Side-chain changes in a nanobody designed against a BrnT family toxin

The target is a BrnT family toxin from Alphaproteobacteria, possibly one domain of it: MEYEFDPAKDARNIAERGLSLALAPYVFEGLVHVVDDDRKDYGERRQVAFGLIRGRLFVCVFTDRGKVRRVISLRKANSREIAAYAPKDHV

The starting nanobody, numbered sequentially rather than by an antibody scheme, is: QVQLQESGGGLVQSGGSLRLSCAASRNIRSFFDIGWYRQAPGNQRELVASIFGIDDIEYVDSVKGRFTISRDIAENTVYLQMNSLNPEDTAVYYCKGGLVRGGPIVDYWGKGTQVTVSS

Backbone model:
């Protein structure tokens, strides 16, 4: 899987959240859950991945085309998402 | 290579203050997380404070309200302001950062700086 992202979106994500979109591969290494993002008709299939990086749950919006995964945004999971998706029986 | 260098330790009386510095040889934003750990004689190394993201800070309960972690991106430095120190804070304080470089996140540790609080 090859990862890519828009440098402008990466710069915005860093400015607003302190997180580079280059962290996305680590989210997928610790993947817990994936859902479709059906909040809007984006003209493409967008998905939301929930994954652990060093014990903290993160949320990554992405789209796949073949072997290329385009990363759209990345943020820390909120408390409701942690309760829903973080493993409770994991250290 | 990657280096983290602590400074600012020393001897202080109970109730006093110290400010520790951790200078990084890399852009601080290259670390997934960065912060302070401490180890008193005979004890295991424990988290004191760490930063990830933009404002996501974690403190051990025993230092909440007394210690403040901060960073200066332009100077590639992380600080620990320690107020209202007591003898139980006596320890070697280590800076630790988890470096992101496209492979596994790798922890780097400083050599540590001694903090001694006299009664």
């Amino acid at each position: 899987m090859e990862y890519e992202f828009d440098p402008a979106k990466d710069a915005r994500n860093i400015a607003e959240r302190g997180l580079s979109l280059a962290l996305a591969p680590y989210v997928f290494e610790g993947l817990v859950h994936v859902v479709d993002d059906d909040r809007k008709d984006y003209g493409e299939r967008r998905q939301v991945a929930f994954g652990l990086i060093r014990g903290r749950l993160f949320v990554c919006v992405f789209t796949d085309r073949g072997k290329v995964r385009r990363v759209i945004s990345l943020r820390k999971a909120n408390s409701r998402e942690i309760a829903a998706y973080a493993p409770k029986d994991h250290v | 290579q990657v280096q983290l260098q602590e400074s600012g330790g020393g001897l202080v009386q109970s109730g006093g203050s110290l400010r520790l510095s951790c200078a990084a040889s890399r852009n601080i934003r290259s670390f997934f997380d960065i912060g302070w750990y401490r180890q008193a004689p005979g004890n295991q190394r424990e988290l004191v404070a760490s930063i990830f993201g933009i404002d996501d800070i974690e403190y051990v309960d025993s230092v909440k309200g007394r210690f403040t972690i901060s960073r200066d991106i332009a100077e590639n430095t992380v600080y620990l302001q320690m107020n209202s120190l007591n003898p139980e804070d006596t320890a070697v304080y280590y800076c630790k950062g988890g470096l992101v470089r496209g492979g596994p996140i790798v922890d780097y540790w400083g050599k540590g700086t001694q903090v001694t609080v006299s009664s």

All structures and effects on binding described here come from computational prediction, not from laboratory measurement.

The first candidate combines F32W, F52R and G103S, which the structural model predicts will decrease binding. In the starting design, binder Phe32 in CDR1 rests against target Leu23, Ile53, Arg54 and Phe58. Binder Phe52 in CDR2 lies against target Arg56 and Phe58, and the backbone of binder Gly103 in CDR3 hydrogen-bonds to target Tyr26. The candidate cannot be placed reliably, perhaps because of crowding at position 32 or a positive charge beside target Arg56. The starting design remains the incumbent, the best design so far and the basis for the next candidate.

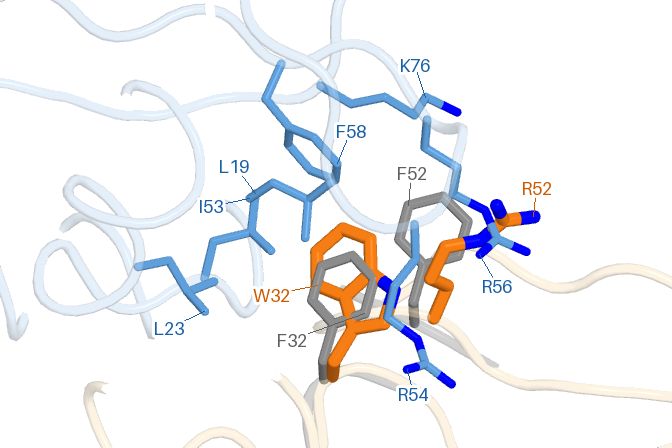
F32W and F52R are overlaid on the earlier pose near target Leu23, Arg56 and Phe58, with old side chains gray, new ones orange and target residues blue. Throughout, dashed lines are the polar contacts of just the one model drawn; only those that persist from model to model count as bonds in the text.

Relative to the incumbent, I54W, D56G and V100Q make the predicted interaction stronger. In CDR2, Trp54 keeps the isoleucine's contacts with target Arg17 and Gly18 and adds a backbone-to-backbone hydrogen bond with that arginine. Binder Gly56 gives up a salt bridge to target Lys76, which binder Asp55 takes over. In CDR3, Gln100 loses the valine's contact with target Tyr26, stays against target Leu23 and hydrogen-bonds to the backbone of target Gly18 and Ser20. Binder Phe32 and Ile105 gain contact with target Leu19 and Leu23, respectively, while binder Gly103 loses its hydrogen bond. An amide plausibly suits the target's loop backbone, although no single change can be credited. All three are carried forward.

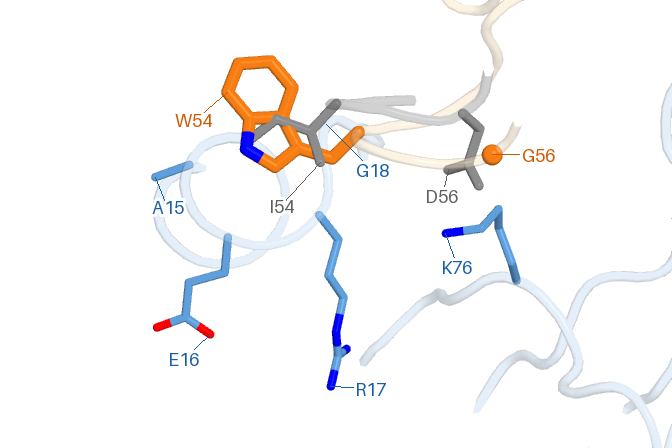
I54W and D56G are shown with target Arg17, Gly18 and Lys76.

The S50K, E58S and I105F candidate is expected to engage the target far less strongly than the incumbent does. In the incumbent's CDR2, Ser50 hydrogen-bonds to target Arg56 and Glu58 forms a salt bridge with it, while Ile105 in CDR3 sits against target Leu23, Tyr26 and Arg54. No dependable pose emerges for the candidate. Adding a lysine and removing an acid probably makes the surroundings of target Arg56 too positive, and the changes are dropped.

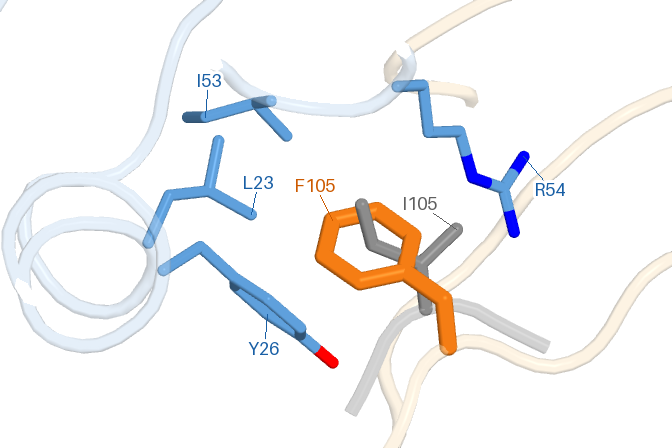
I105F is overlaid on the earlier pose among target Leu23, Tyr26, Ile53 and Arg54.

The E58H candidate is modelled as a much worse binder than the incumbent. Histidine cannot supply the negative charge that binder Glu58 offers target Arg56, which may explain why the complex is no longer predicted with confidence. The glutamate stays.

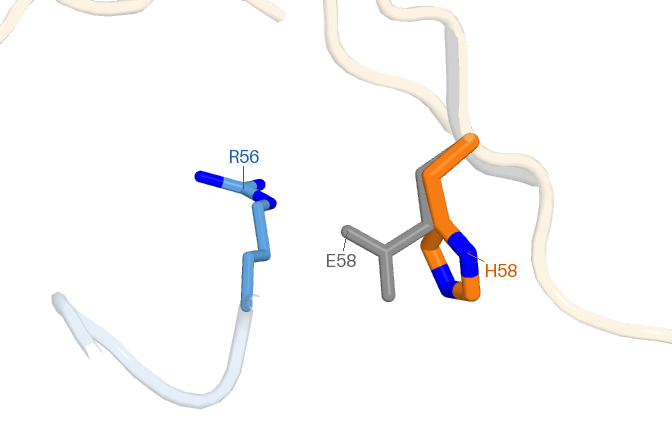
E58H is overlaid on the earlier pose beside target Arg56.

For predicted binding, the combination of F32Y, D33P and W54I is very harmful. It adds a hydroxyl to a ring in a largely nonpolar patch, removes the salt bridges from binder Asp33 to target Arg54 and Arg56, and shrinks the side chain beside target Arg17 and Gly18. Any of these could account for the lack of a reliable pose, and none is kept.

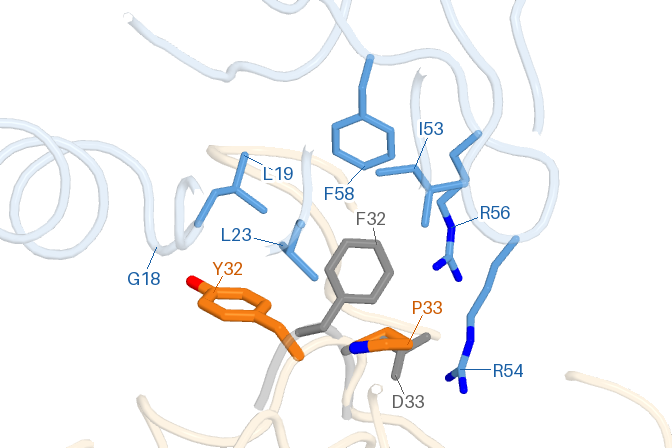
F32Y and D33P are overlaid on the earlier pose near target Leu23, Arg54, Arg56 and Phe58.

According to the structural model, P104V increases binding. This CDR3 position is peripheral: the proline only grazes target Tyr26, and the valine only grazes target Leu23 and Tyr26. Elsewhere, binder Trp54 gains contact with target Glu16. The local contacts do not explain the gain, though replacing proline may let the loop settle differently. This candidate becomes the incumbent.

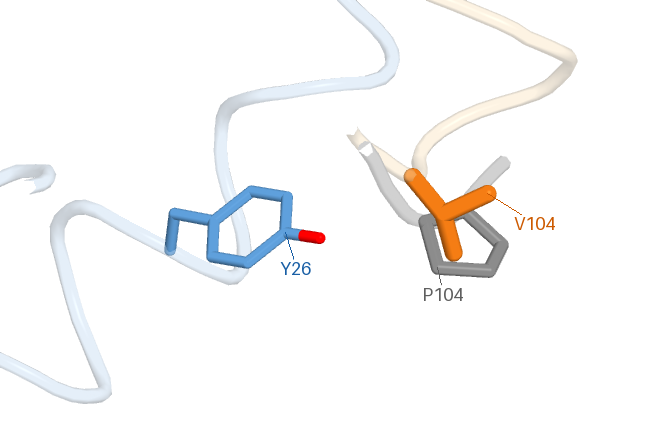
P104V is shown beside target Tyr26.

Compared with the incumbent, D55S, G56F and I105Y make the computed interaction far weaker. Binder Ser55 cannot keep the aspartate's salt bridge to target Lys76, and binder Phe56 adds bulk near that lysine. Binder Tyr105 puts a larger ring where isoleucine fits against target Leu23, Tyr26 and Arg54. With no trustworthy pose, lost charge and crowding both remain possible causes. The changes are discarded.

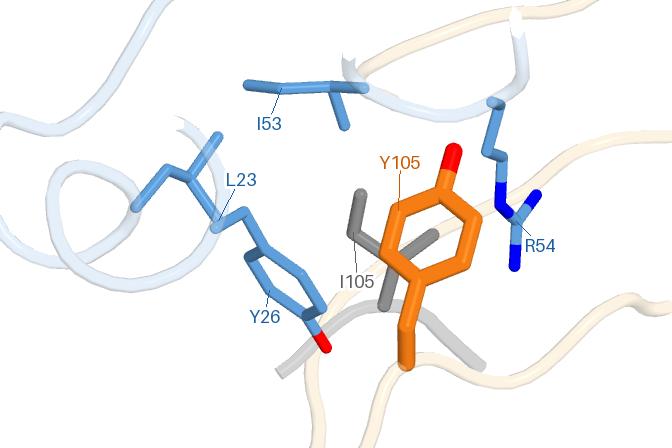
I105Y is overlaid on the earlier pose among target Leu23, Tyr26, Ile53 and Arg54.

The R29H and G103T candidate is predicted to engage the target less strongly than the incumbent does. In CDR1, Arg29 brushes target Ala15 and Gly18, whereas His29 makes no consistent contact. Binder Thr103 keeps the glycine's faint contacts with target Ala22 and Tyr26, but not Leu23. The greater cost may be indirect, since binder Gln100 loses its hydrogen bonds to the target backbone and binder Trp54 leaves target Glu16. The incumbent stands.

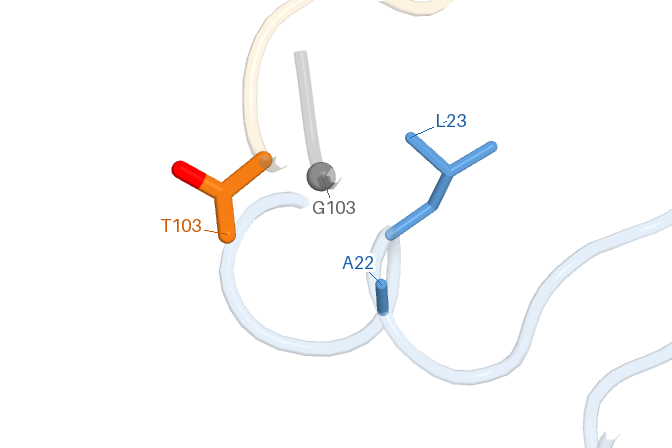
G103T is shown with target Ala22 and Leu23.

The W54L, Q100V and I105P candidate is a far worse binder than the incumbent in the model, and its placement is uncertain. Leucine offers less surface to target Glu16 and Arg17, and valine cannot reproduce the glutamine's hydrogen bonds to target Gly18 and Ser20. Proline may also disturb the backbone hydrogen bond from binder position 105 to target Tyr26. None of the changes is retained.

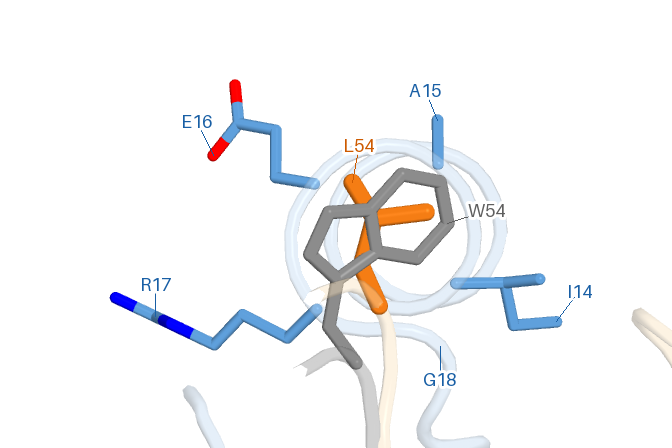
W54L is shown beside target residues Ile14 to Gly18.

E58H, now made on the incumbent carrying Val104, is harmful to predicted binding. This time a pose is obtained, in which binder His58 only skims target Arg56 and Val91. Target Arg56 loses its salt bridges to both binder Glu58 and binder Asp33, suggesting that the glutamate helps position it within a network of charges. The change is again dropped.

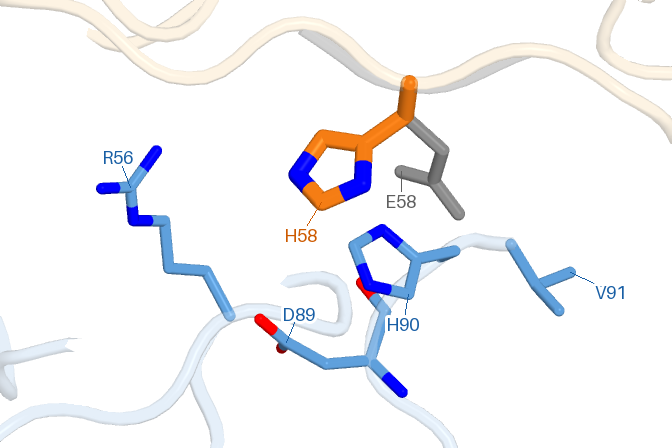
E58H is shown near target Arg56, Asp89, His90 and Val91, with the old binder overlaid on the new pose.

The structural model indicates that G103S greatly decreases binding. Binder Gly103 lightly touches target Ala22, Leu23 and Tyr26, whereas Ser103 makes a backbone hydrogen bond to that tyrosine, so the contacts do not explain the loss. Glycine may permit a CDR3 conformation that other residues adopt less easily, and it is retained.

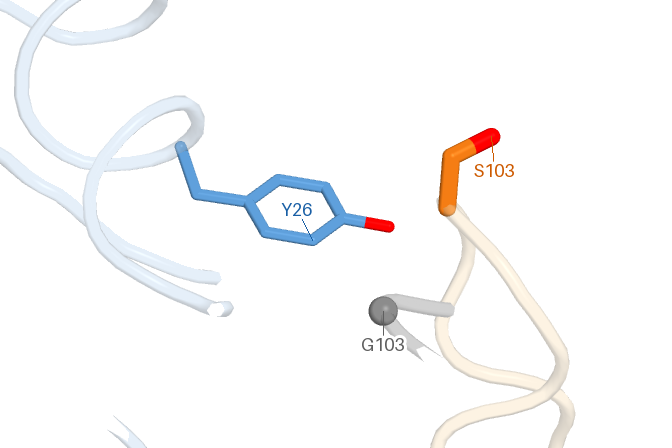
G103S is shown beside target Tyr26, with the old binder overlaid on the new pose.

Relative to the incumbent, D33N makes the predicted interaction much weaker. Binder Asp33 forms salt bridges with target Arg54 and Arg56, and with asparagine in its place the model finds no convincing arrangement. Because the two side chains are nearly the same size and shape, the negative charge is probably what matters. The aspartate stays.

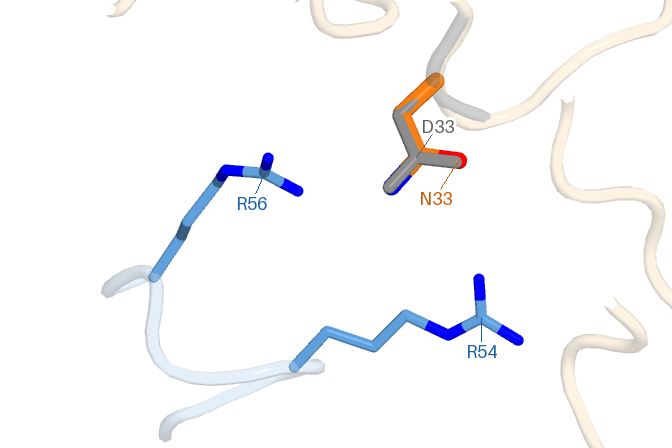
D33N is overlaid on the earlier pose near target Arg54 and Arg56.

The D33R and I105R candidate is computed to engage the target far less strongly than the incumbent does. One new arginine replaces the acid facing target Arg54 and Arg56, and the other replaces nonpolar contact with target Leu23, Tyr26 and Arg54. Charge repulsion is a likely reason that no reliable complex results, and both changes are rejected.

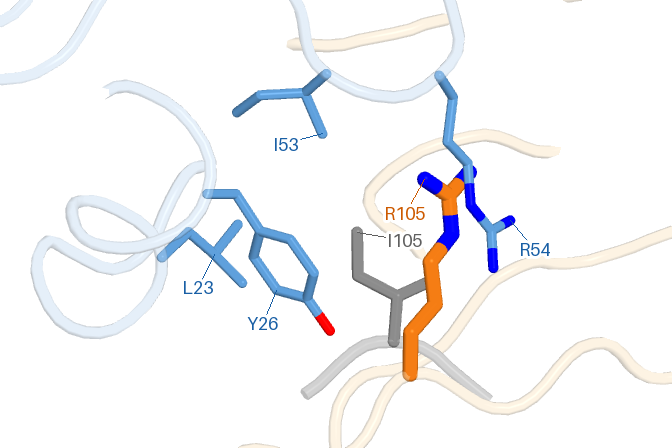
I105R is overlaid on the earlier pose among target Leu23, Tyr26, Ile53 and Arg54.

With F52Y and G53D, the candidate is expected to be a much worse binder than the incumbent. Binder Phe52 lies against target Arg56 and Lys76, and binder Gly53 just reaches target Arg17 and Leu19. The new contacts cannot be assigned with confidence, but there may be too little room for an added hydroxyl or a side chain at position 53. The incumbent is unchanged.

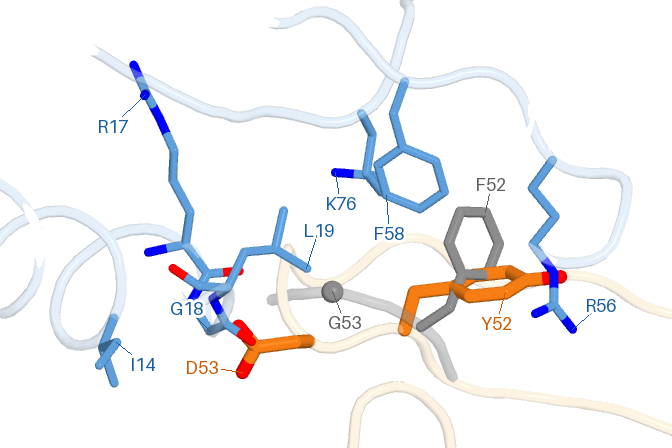
F52Y and G53D are overlaid on the earlier pose near target Arg17, Leu19, Arg56 and Lys76.

For modelled binding, G103Q is very harmful. A long side chain replaces the glycine next to the target helix bearing Ala22, Leu23 and Tyr26, and the pose becomes uncertain. Together with the serine and threonine results, this suggests that the position needs glycine's small size or backbone freedom. The change is not kept.

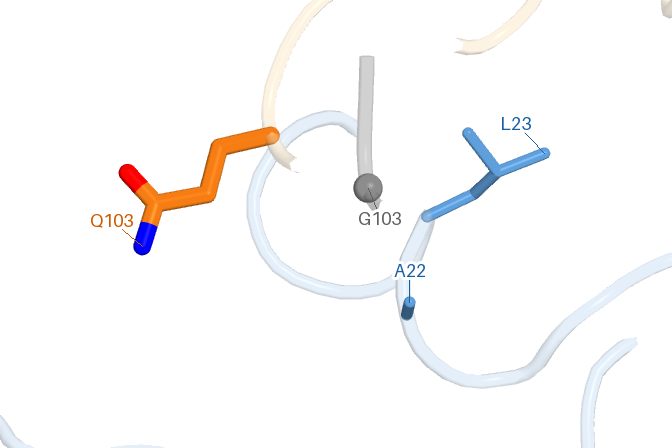
G103Q is shown with target Ala22 and Leu23.

According to the structural model, F52Y with D55E sharply decreases binding. Binder Tyr52 stays against target Arg56 but exchanges contact with target Lys76 for target Phe58. Binder Glu55, though still acidic, only grazes that lysine instead of forming the aspartate's salt bridge. Losing this charge pairing may be the main cost, and neither change is adopted.

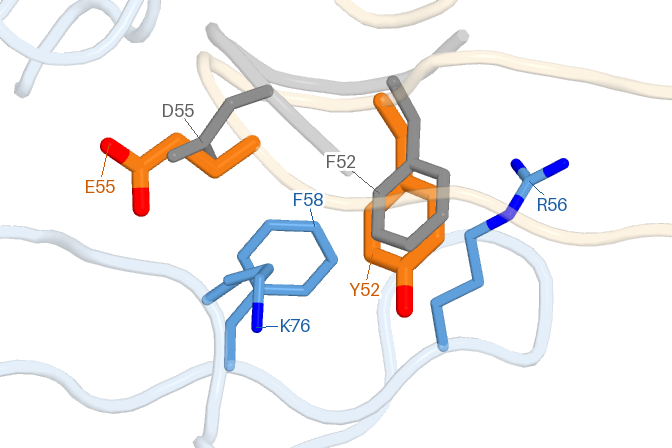
F52Y and D55E are shown with target Arg56, Phe58 and Lys76.

Relative to the incumbent, F52D and V104Q make the predicted interaction far stronger. Where phenylalanine merely rested against target Arg56 and Lys76, binder Asp52 forms salt bridges with both. Binder Gln104, like the valine, only brushes target Leu23 and Tyr26. Binder Trp54 shifts its packing from target Glu16 and Arg17 to target Leu19, Phe58 and Lys76, and binder Asp33 loses its bridge to target Arg56. The contacts point to charge matching at position 52 as the likelier cause, although neither change is tested alone. Both are carried forward.

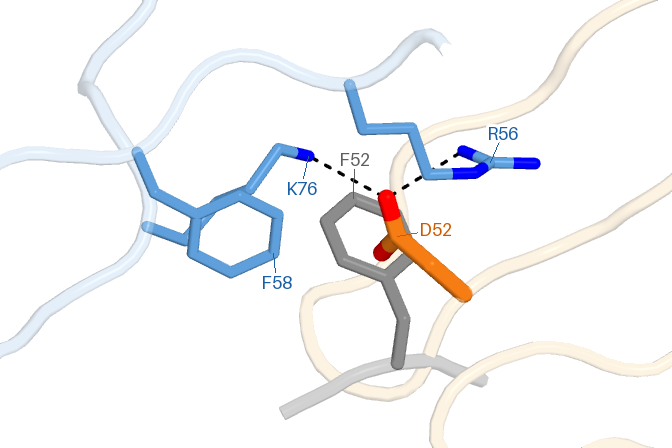
F52D is shown with target Arg56, Phe58 and Lys76.

This candidate is the best overall and is predicted to bind far better than the starting design, with a confidently modelled interface. It differs from the start by F52D, I54W, D56G, V100Q and P104Q: QVQLQESGGGLVQSGGSLRLSCAASRNIRSFFDIGWYRQAPGNQRELVASIDGWDGIEYVDSVKGRFTISRDIAENTVYLQMNSLNPEDTAVYYCKGGLQRGGQIVDYWGKGTQVTVSS

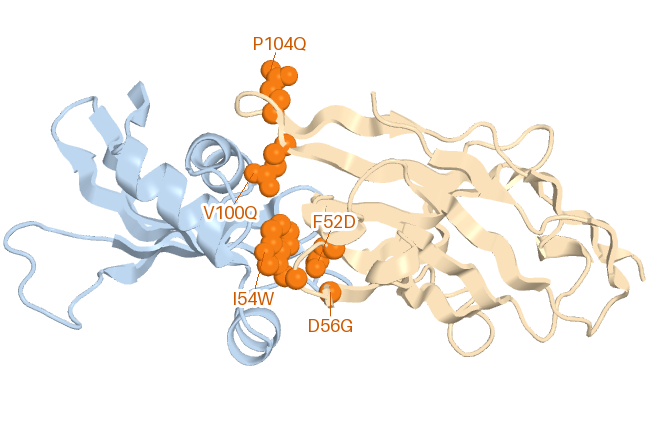
The whole final complex is shown with the target pale blue, the binder pale orange and the side chains that differ from the start as orange spheres.

The predictions favor a binder that presents acids to the basic strand residues of the target, Arg54, Arg56 and Lys76. Binder Asp33 and Asp107 pair with target Arg54, despite the like charge of binder Lys96 nearby. Binder Asp52 pairs with target Arg56 and Lys76, and binder Ser50 adds a hydrogen bond to that arginine. Binder Glu58, and less certainly Asp55, are favored in earlier incumbents, although neither is a main contact in the final complex.

Beside these charges, the predictions favor nonpolar binder residues, Phe32 and Ile105, against the patch around target Leu23, and a large aromatic, Trp54, against target Leu19, Phe58 and Lys76. They also favor an amide at binder position 100 that can hydrogen-bond to the target's loop backbone. These preferences rest on contacts and combined changes, while binder position 104 accepts both nonpolar and polar side chains. Single changes argue most clearly against neutralizing binder Asp33, putting histidine at 58 or giving Gly103 a side chain. Combined changes also caution against new positive charges facing the target's arginines, tyrosine at binder position 52, and bulkier rings at binder positions 32 and 105.